The target is the ribosomal processing cysteine protease Prp, from the Terrabacteria group.

Target sequence: MIRVEIKKNHIKISGHAMFDEYGKDIVCAAVSAIVTTSINGILRIDEKAINYKVSKDELSIDILKDDHVTDVLILNMISLLKDLEKQYSKNIKVNEEV

Starting nanobody, numbered sequentially rather than by an antibody scheme: EVQLVESGGGLVQPGGSLRLSCAASGFRFSKHFMGWFRQAPGQEREFVAAISQDGRSTDYSDSAEGRFTISRDNAKNTVYLQMNSLKPEDTGVYFCARFIQLFGQRIAAVWGQGTQVTVSS

Modelled complex:
């Protein structure tokens, strides 16, 4: 299961979808595309708006600036991940801290 | 402007060595996951090696493992690929990339223009 853990200024994405074999998993591919597009889009606008860190089965995002564009792009990323969860509820879980 | 410029390619005999360099500019180099890909004529661009932002974590394709070493110098904004025990199958254009790796997917945001490596007797 992919786990998306959302805190005020920190997002952590980890695990495996277990929908198909590693490297052919359409749920893993969808999450990777959503997250990568969002990170690269934010960084094209402001290189200092976020930091990200990649490890073997984990990616984390630190939100460094309180600006409207970054907020909208992060919310869009989260919305897409939640929509994916609705379709693949056994393979991805999105947990948002209130 | 964001740029990656590769150098160090050339013609080498089987069993030889080459050291590739990639000079980066226009972005916060030390904050980005970097790597090398290669492409033979008529083939898809394939992953070779990756290195984390601080240089402490590396990843290699099966064909590169044990023969190639990726490294980076964040003070010089440069990533390197030391290629040893070169084989004819290693022939191709080698591309430096800034990319994100997540769940086995590697999506590049920035590519270099490439440097030719030819392994032939």
């Amino acid at each position: 299961m992919i786990r998306v853990e959302i805190k005020k200024n920190h997002i952590k994405i980890s695990g495996h979808a277990m929908f198909d074999e590693y490297g052919k998993d359409i749920v893993c591919a969808a999450v990777s595309a959503i997250v990568t597009t969002s990170i690269n889009g934010i960084l094209r606008i402001d290189e200092k708006a976020i930091n990200y860190k990649v490890s073997k089965d984990e990616l984390s995002i630190d939100i460094l600036k309180d600006d409207h564009v970054t907020d909208v792009l992060i919310l869009n990323m989260i919305s897409l991940l939640k929509d994916l969860e609705k379709q693949y509820s056994k393979n991805i879980k999105v947990n948002e801290e209130v | 402007e964001v740029q990656l410029v590769e150098s160090g390619g050339g013609l080498v005999q089987p069993g030889g060595s080459l050291r590739l360099s990639c000079a980066a500019s226009g972005f916060r180099f030390s904050k980005h996951f970097m790597g090398w890909f290669r492409q033979a004529p008529g083939q898809e661009r394939e992953f070779v090696a990756a290195i984390s932002q601080d240089g402490r974590s590396t990843d290699y394709s099966d064909s590169a493992e044990g023969r190639f070493t990726i490294s980076r110098d964040n003070a010089k904004n440069t990533v390197y690929l030391q290629m040893n025990s070169l084989k004819p199958e290693d022939t191709g254009v080698y591309f430096c990339a800034r990319f994100i790796q997540l769940f086995g997917q590697r999506i590049a945001a920035v590519w270099g223009q490439g440097t030719q490596v030819t392994v032939s007797s």

Every structure and every effect on binding described here comes from computation, not from experiment.

Trial 1. R98Y replaces the binder's CDR3 Arg98, which forms a salt bridge with target Glu47. Is the variant at least as good as its parent, the starting design?

Result: No, it is predicted to fall far short, and no reliable binding pose emerges. Tyrosine cannot supply the positive charge, which probably matters here.

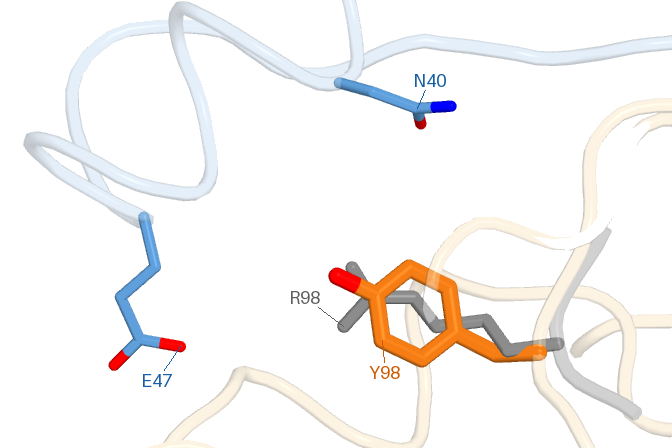
R98Y near target Asn40 and Glu47, with the old side chain gray, the new one orange and target residues blue. These views use one predicted model apiece and draw its polar contacts as dashes; only those that persist from model to model count as bonds in the text.

Trial 2. Binder Phe99, in CDR3, only grazes target Tyr52. How does F99R change affinity?

Result: Predicted affinity drops sharply, and the binder's placement becomes uncertain. So slight a contact does not explain this; the ring may instead support the loop's shape.

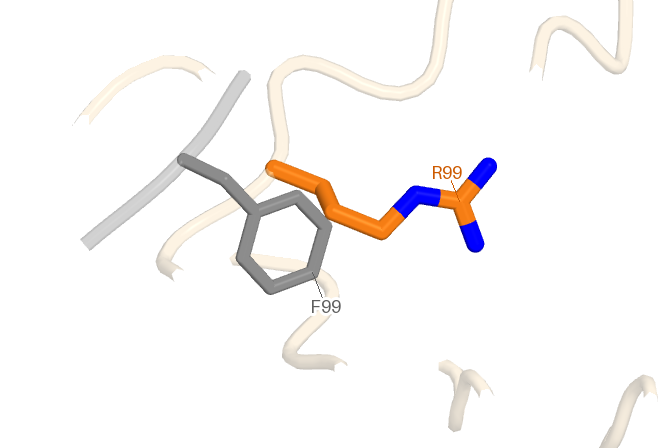
F99R, with no target residue close enough to draw.

Trial 3. Binder Ile107, in CDR3, rests against Thr36 on a target helix. How would I107L change the interaction?

Result: It is predicted to strengthen it, and this variant becomes the parent. Leu107 still meets Thr36, while binder Arg28 gains packing against target Glu47. Moving the side chain's branch point outward may ease the fit against the helix.

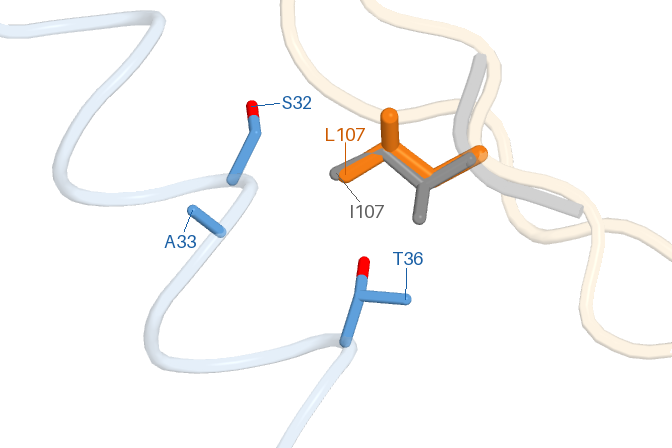
I107L beside target Ser32, Ala33 and Thr36.

Trial 4. In CDR3, Ile100 touches target Thr36, Ile39 and Tyr52, while binder Phe103 nestles among target Ile2, Ile13, Ser14, Gly15, Cys28, Val31 and Asp57. Would swapping in I100L and F103N be an upgrade?

Result: No, a large predicted downgrade, with no dependable pose. A small polar asparagine seems ill suited to that largely nonpolar pocket, though I100L may share the blame.

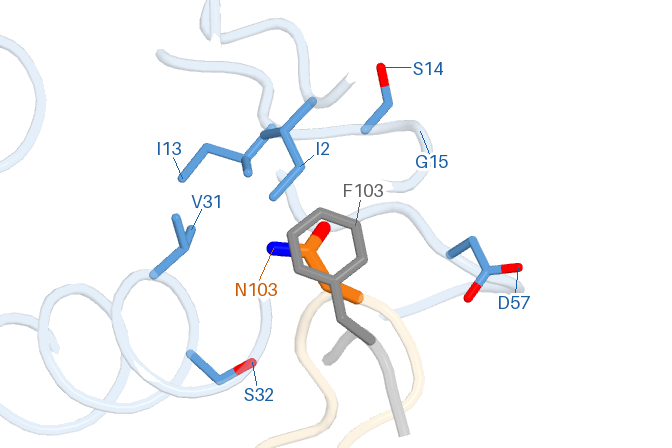
F103N laid onto the earlier design's pose, near target Ile2, Ile13, Ser14, Gly15 and Val31.

Trial 5. Binder Gln53, in CDR2, hydrogen-bonds to the backbone of target Tyr52. Does Q53G impair binding?

Result: Yes, predicted binding is impaired. Glycine makes no lasting contact, and binder Arg28 loses its packing on target Lys48. Binder His32, Leu107 and Ala109 gain packing, but apparently too little to replace the bond to the target strand.

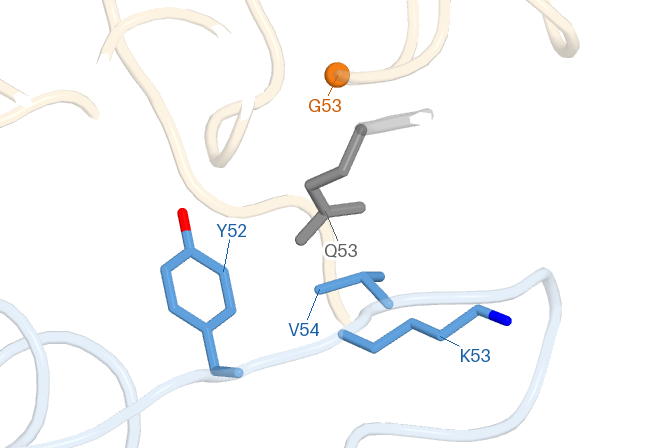
Q53G beside target Tyr52, Lys53 and Val54.

Trial 6. R56D reverses the charge of CDR2 Arg56, which has no stable contact with the target. Does the variant at least match the parent?

Result: Yes, it is predicted to surpass it, and becomes the new parent. Asp56 makes no stable contact either, and binder His32 loses a hydrogen bond to target Glu47, so the contacts do not explain the gain. A negative charge may better suit the target strand bearing Lys53 and Lys56.

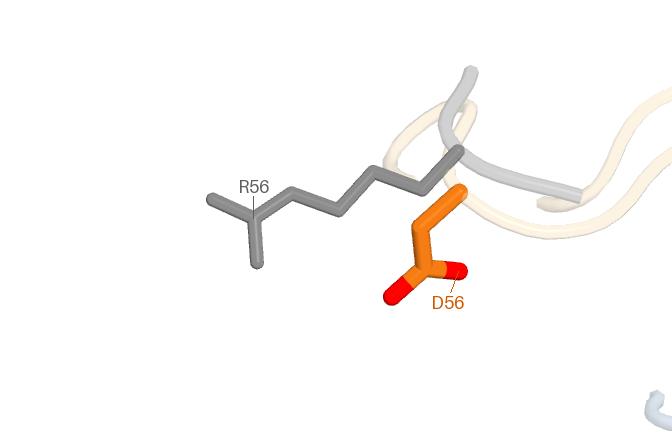
R56D, with no target residue near enough to show.

Trial 7. Binder Gln53 bonds to the target's Tyr52 backbone, and CDR3 Ala109 just brushes target Asn40. How do Q53G and A109S together change affinity?

Result: They lower predicted affinity greatly. Ser109 packs against Asn40, but Gly53 loses the backbone bond. Binder Arg28 also trades its packing and a backbone hydrogen bond for a salt bridge with target Glu47. Q53G probably contributes, as in trial 5, but the parent has changed, so the role of A109S is unclear.

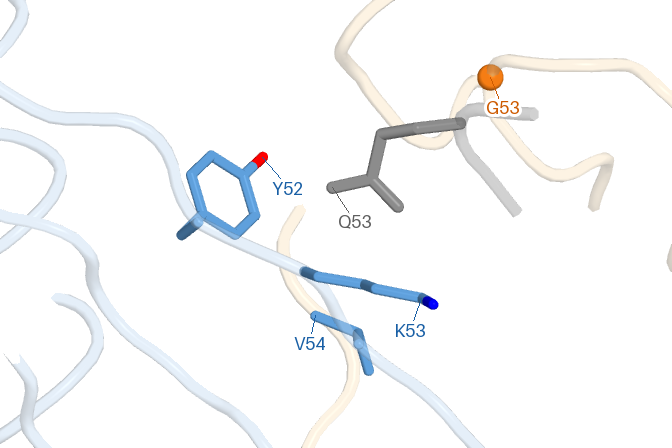
Q53G facing target Tyr52, Lys53 and Val54.

Trial 8. CDR3 Leu102 lies against target Ser32 and Val35, and its backbone hydrogen-bonds to Ser32. How would L102I change the interaction?

Result: It would weaken it severely in the prediction, leaving no trustworthy pose. Isoleucine is the same size but branches next to the backbone, which may crowd the helix or distort the loop.

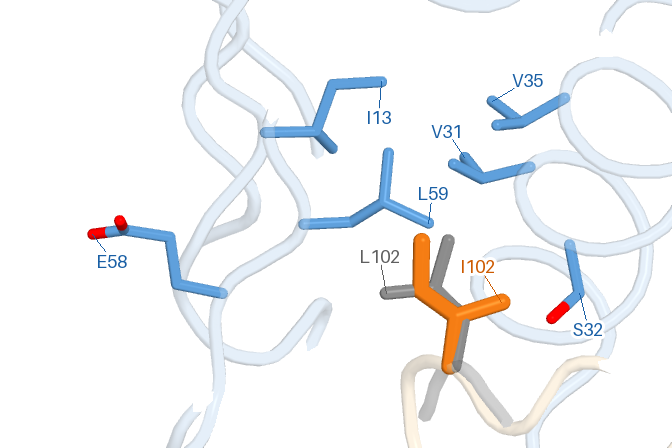
L102I among target Val31, Ser32, Val35 and Leu59.

Trial 9. In CDR1, Lys31 leans on target Asn51, while binder Phe33 covers target Val54 and bonds through its backbone to target Tyr52. Would K31R with F33M be an upgrade?

Result: No, a predicted downgrade. Arg31 only skims Asn51 and Tyr52, and Met33 scarcely reaches Tyr52. The hold on this strand seems to loosen, though neither mutation is tested alone.

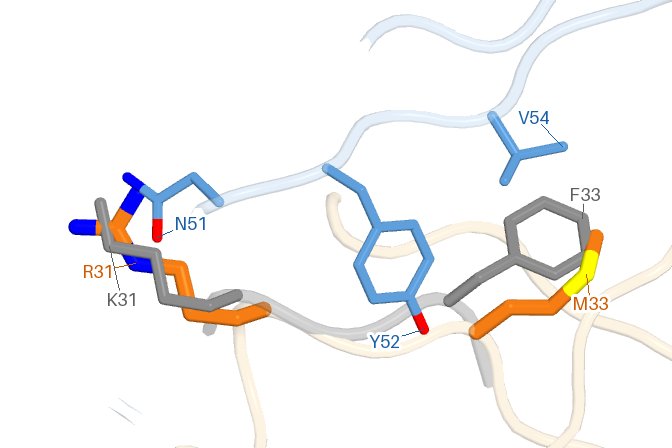
K31R and F33M beside target Asn51, Tyr52 and Val54.

Trial 10. CDR1 Arg28 hydrogen-bonds with target Glu47 and packs against both it and Lys48. Does R28E impair binding?

Result: No, predicted binding is left about intact, and the parent is kept. Glu28 gives up those contacts and sits near the like-charged Glu47, so the arginine may contribute less than its contacts suggest.

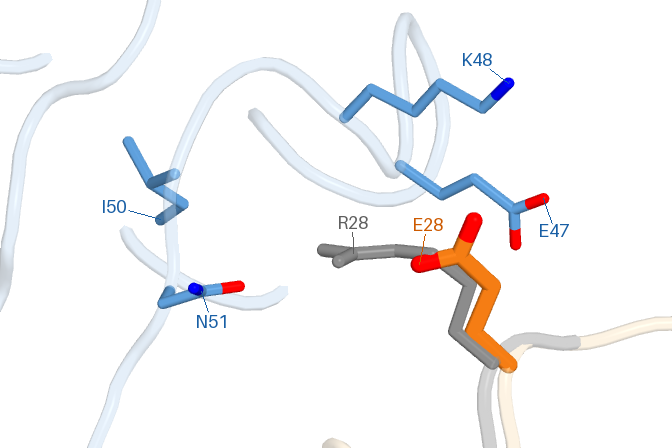
R28E near target Glu47, Lys48, Ile50 and Asn51.

Trial 11. G26P and R28H alter CDR1, where Gly26 grazes target Glu47 and binder Arg28 engages target Glu47 and Lys48. Is this variant at least as good as the parent?

Result: No, it is predicted to fall far short. His28 keeps the packing without the hydrogen bonds, and Pro26 has no lasting contact, although binder Lys31 gains bonds to target Glu47 and Asn51. Since position 28 tolerates glutamate, proline straining the loop is a plausible but unproven cause.

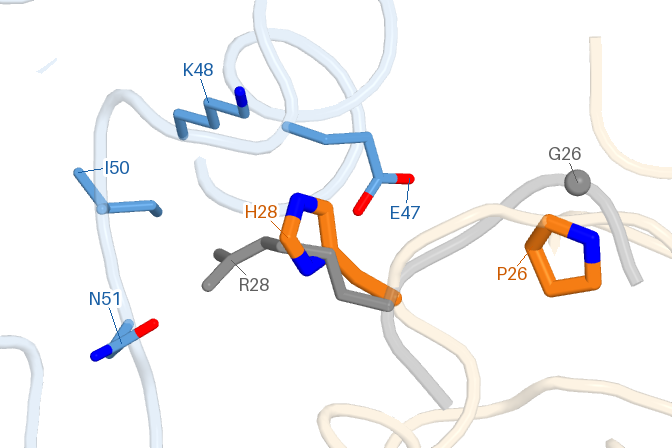
G26P and R28H near target Glu47 and Lys48.

Trial 12. Binder Ile100 contacts target Thr36, Ile39 and Tyr52, and CDR3 Gln105 contacts target Ala29 and Ser32. How do I100L and Q105Y change affinity?

Result: Computed affinity falls steeply. Both positions keep their partners, and Tyr105 adds packing on target Gly23 and Cys28 plus a hydrogen bond to the target's Asp25 backbone. The contacts do not explain the loss, and more of them need not mean a better fit.

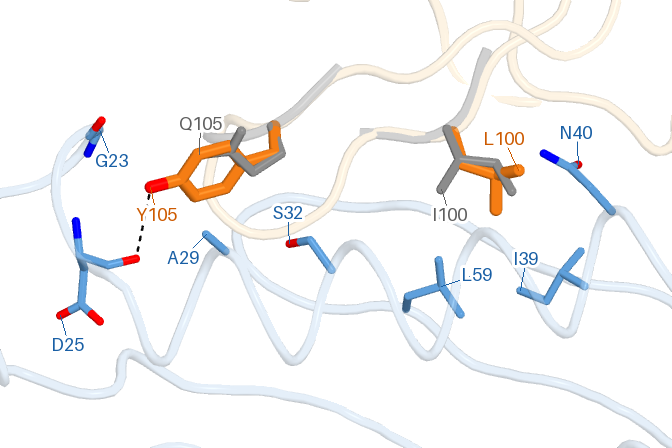
I100L and Q105Y with target Gly23, Asp25, Ala29, Ser32 and Ile39.

Trial 13. Binder Arg28 meets target Glu47 and Lys48, and binder Leu102 meets target Ser32 and Val35. How would R28T with L102V change the interaction?

Result: The pair is predicted to weaken it greatly, and the complex cannot be modelled with confidence. Valine branches next to the backbone like the isoleucine of trial 8, making L102V the likelier cause.

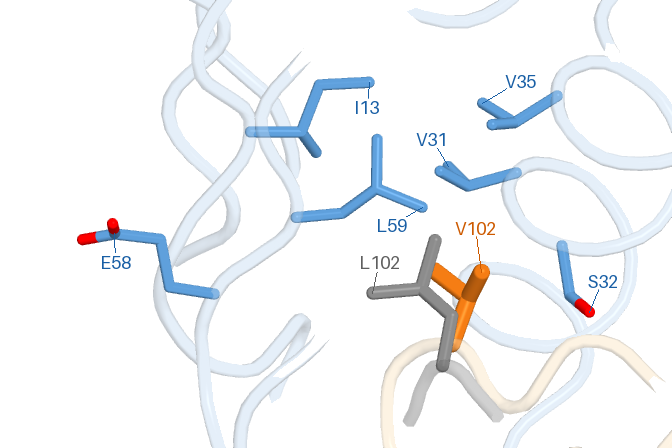
L102V among target Val31, Ser32, Val35 and Leu59.

Trial 14. Suppose R28T, at that same contact with target Glu47 and Lys48, comes with S57Y, at a CDR2 serine lacking any steady partner. Would that be an upgrade?

Result: Yes, a predicted upgrade, and both mutations enter the parent. Thr28 hydrogen-bonds to Glu47, Tyr57 lies against target Ser55 and Lys56, and binder Lys31 gains a hydrogen bond to target Asn51. The ring's longer reach may help, but neither mutation can be credited alone.

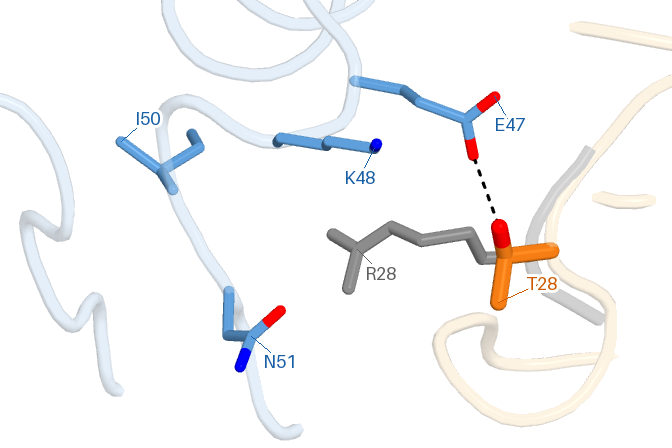
R28T near target Glu47, Lys48, Ile50 and Asn51.

Trial 15. CDR1 His32 hydrogen-bonds to target Tyr52. Does H32Y impair binding?

Result: Yes, predicted binding is badly impaired. Tyr32 bonds to target Glu47 instead. Despite gains at binder Lys31 and Ile100, binder Phe33 loses its backbone bond to Tyr52, and binder Phe103 loses contact with target Ser14 and Gly15. The larger ring may shift the whole binder.

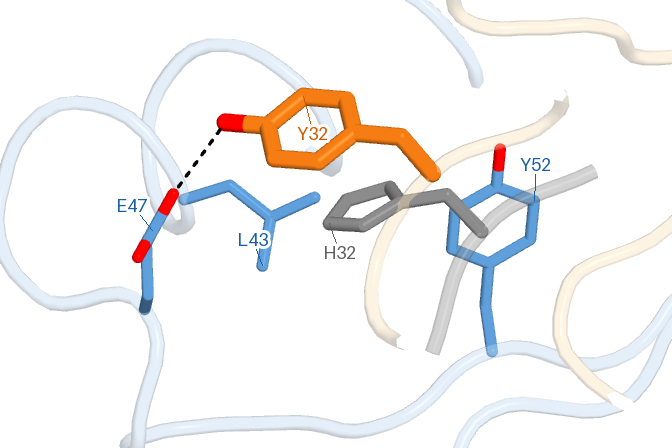
H32Y beside target Leu43, Glu47 and Tyr52.

Trial 16. Binder His32 bonds to target Tyr52, and CDR2 Asp54 forms a salt bridge with target Lys53. Does a variant with H32L and D54Q at least equal the parent?

Result: No, it falls far short in the prediction, without a reliable pose. Leucine's side chain cannot hydrogen-bond and glutamine has no charge, so either loss could be responsible.

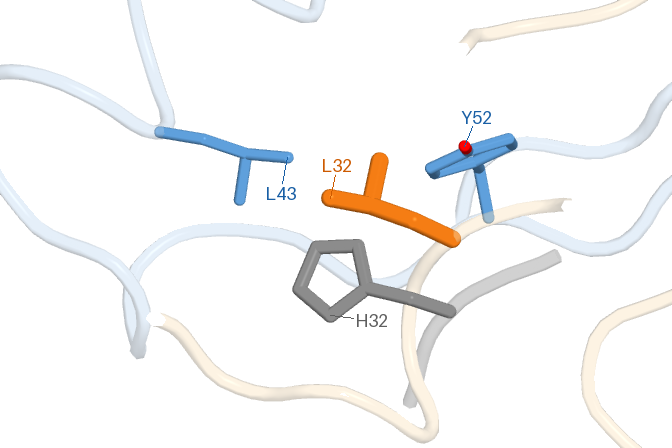
H32L beside target Leu43 and Tyr52.

Trial 17. H32F replaces the histidine bonded to target Tyr52, and F103L replaces the ring in the pocket around target Ile2, Ile13 and Val31. How do they change affinity?

Result: Expected affinity is much lower, and no convincing pose is found. Phe32 lacks hydrogen-bonding side-chain atoms and Leu103 may underfill the pocket, but their effects cannot be separated.

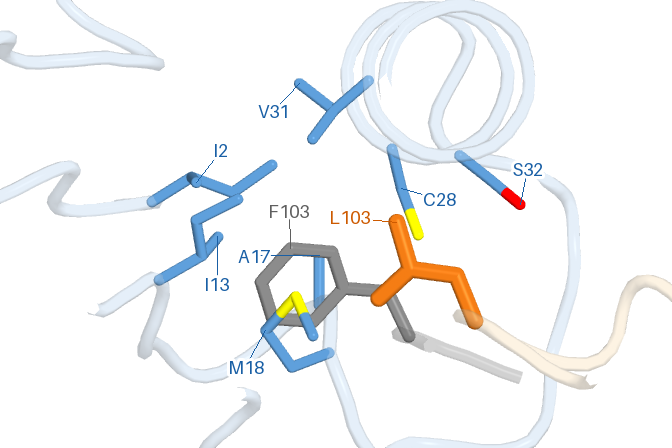
F103L among target Ile2, Ile13, Cys28 and Val31.

Trial 18. Binder Phe33 engages target Tyr52 and Val54, while binder Tyr57 covers target Ser55 and Lys56. How would F33L with Y57H change the interaction?

Result: The modelled interaction becomes far weaker. Leu33 only brushes target Phe19 and Tyr52, and His57 now leans on Phe19. The smaller side chains both seem to let go of the strand.

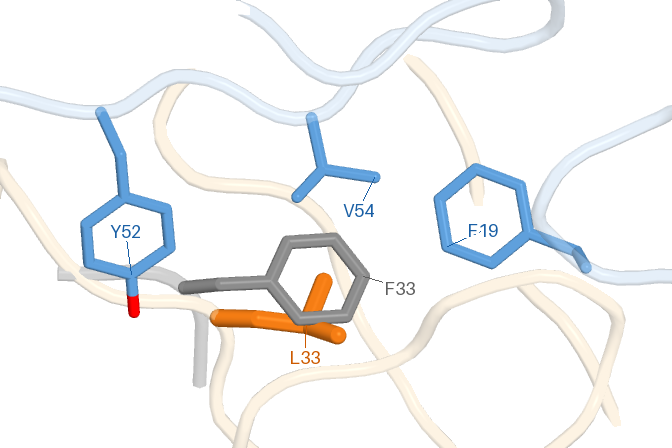
F33L near target Phe19, Tyr52 and Val54.

Trial 19. F99Y adds a hydroxyl to the CDR3 ring that grazes target Tyr52. Would that be an upgrade?

Result: No, the prediction is more of a wash, and the parent keeps Phe99. Tyr99 still hardly touches Tyr52, though binder Gln53 gains a bond to the target's Val54 backbone and binder Ala108 meets target Asn40. Set beside F99R, this suggests that an aromatic ring is what matters here.

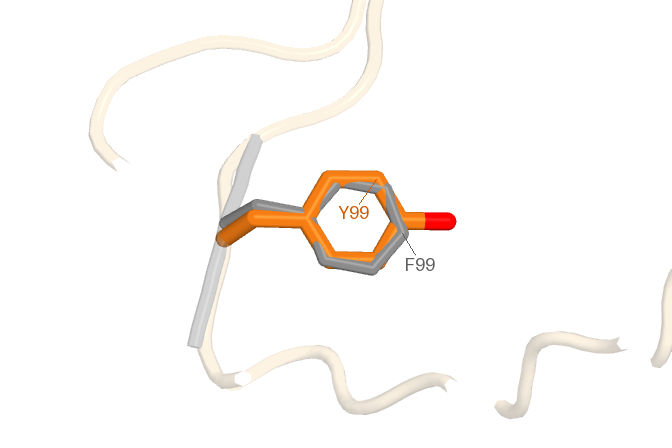
F99Y, with no target residue close enough to draw.

The best design is that of trial 14, carrying R28T, R56D, S57Y and I107L. It is predicted to bind far better than the start, through a confidently modelled interface in which binder Asp54 and Asp56 both form salt bridges with target Lys53.

Final sequence: EVQLVESGGGLVQPGGSLRLSCAASGFTFSKHFMGWFRQAPGQEREFVAAISQDGDYTDYSDSAEGRFTISRDNAKNTVYLQMNSLKPEDTGVYFCARFIQLFGQRLAAVWGQGTQVTVSS

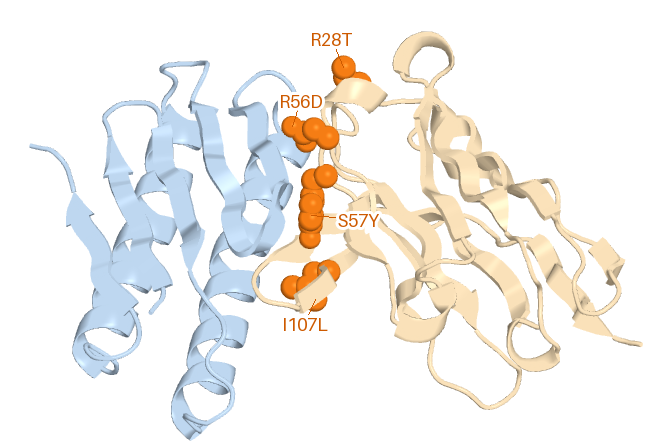
The final complex, with the target pale blue, the binder pale orange and side chains that differ from the start as orange spheres.

Against this target, the predictions favor a nonpolar, precisely shaped CDR3: Phe103 in the pocket between target strands and helix, with Ile100, Leu102 and Leu107 along the helix. They also favor arginine at binder position 98 and an aromatic ring at 99. Along the target strand from Asn51 to Lys56, they favor hydrogen bonds from binder Lys31, His32 and Gln53, aromatic rings at 33 and 57, and acidic residues at 54 and 56. The evidence for binder positions 31, 33, 54, 57, 100 and 103 comes only from paired mutations, and position 28 appears tolerant. The predictions argue against branching next to the backbone at 102, glycine at 53, tyrosine at 32 or 98, and arginine at 99.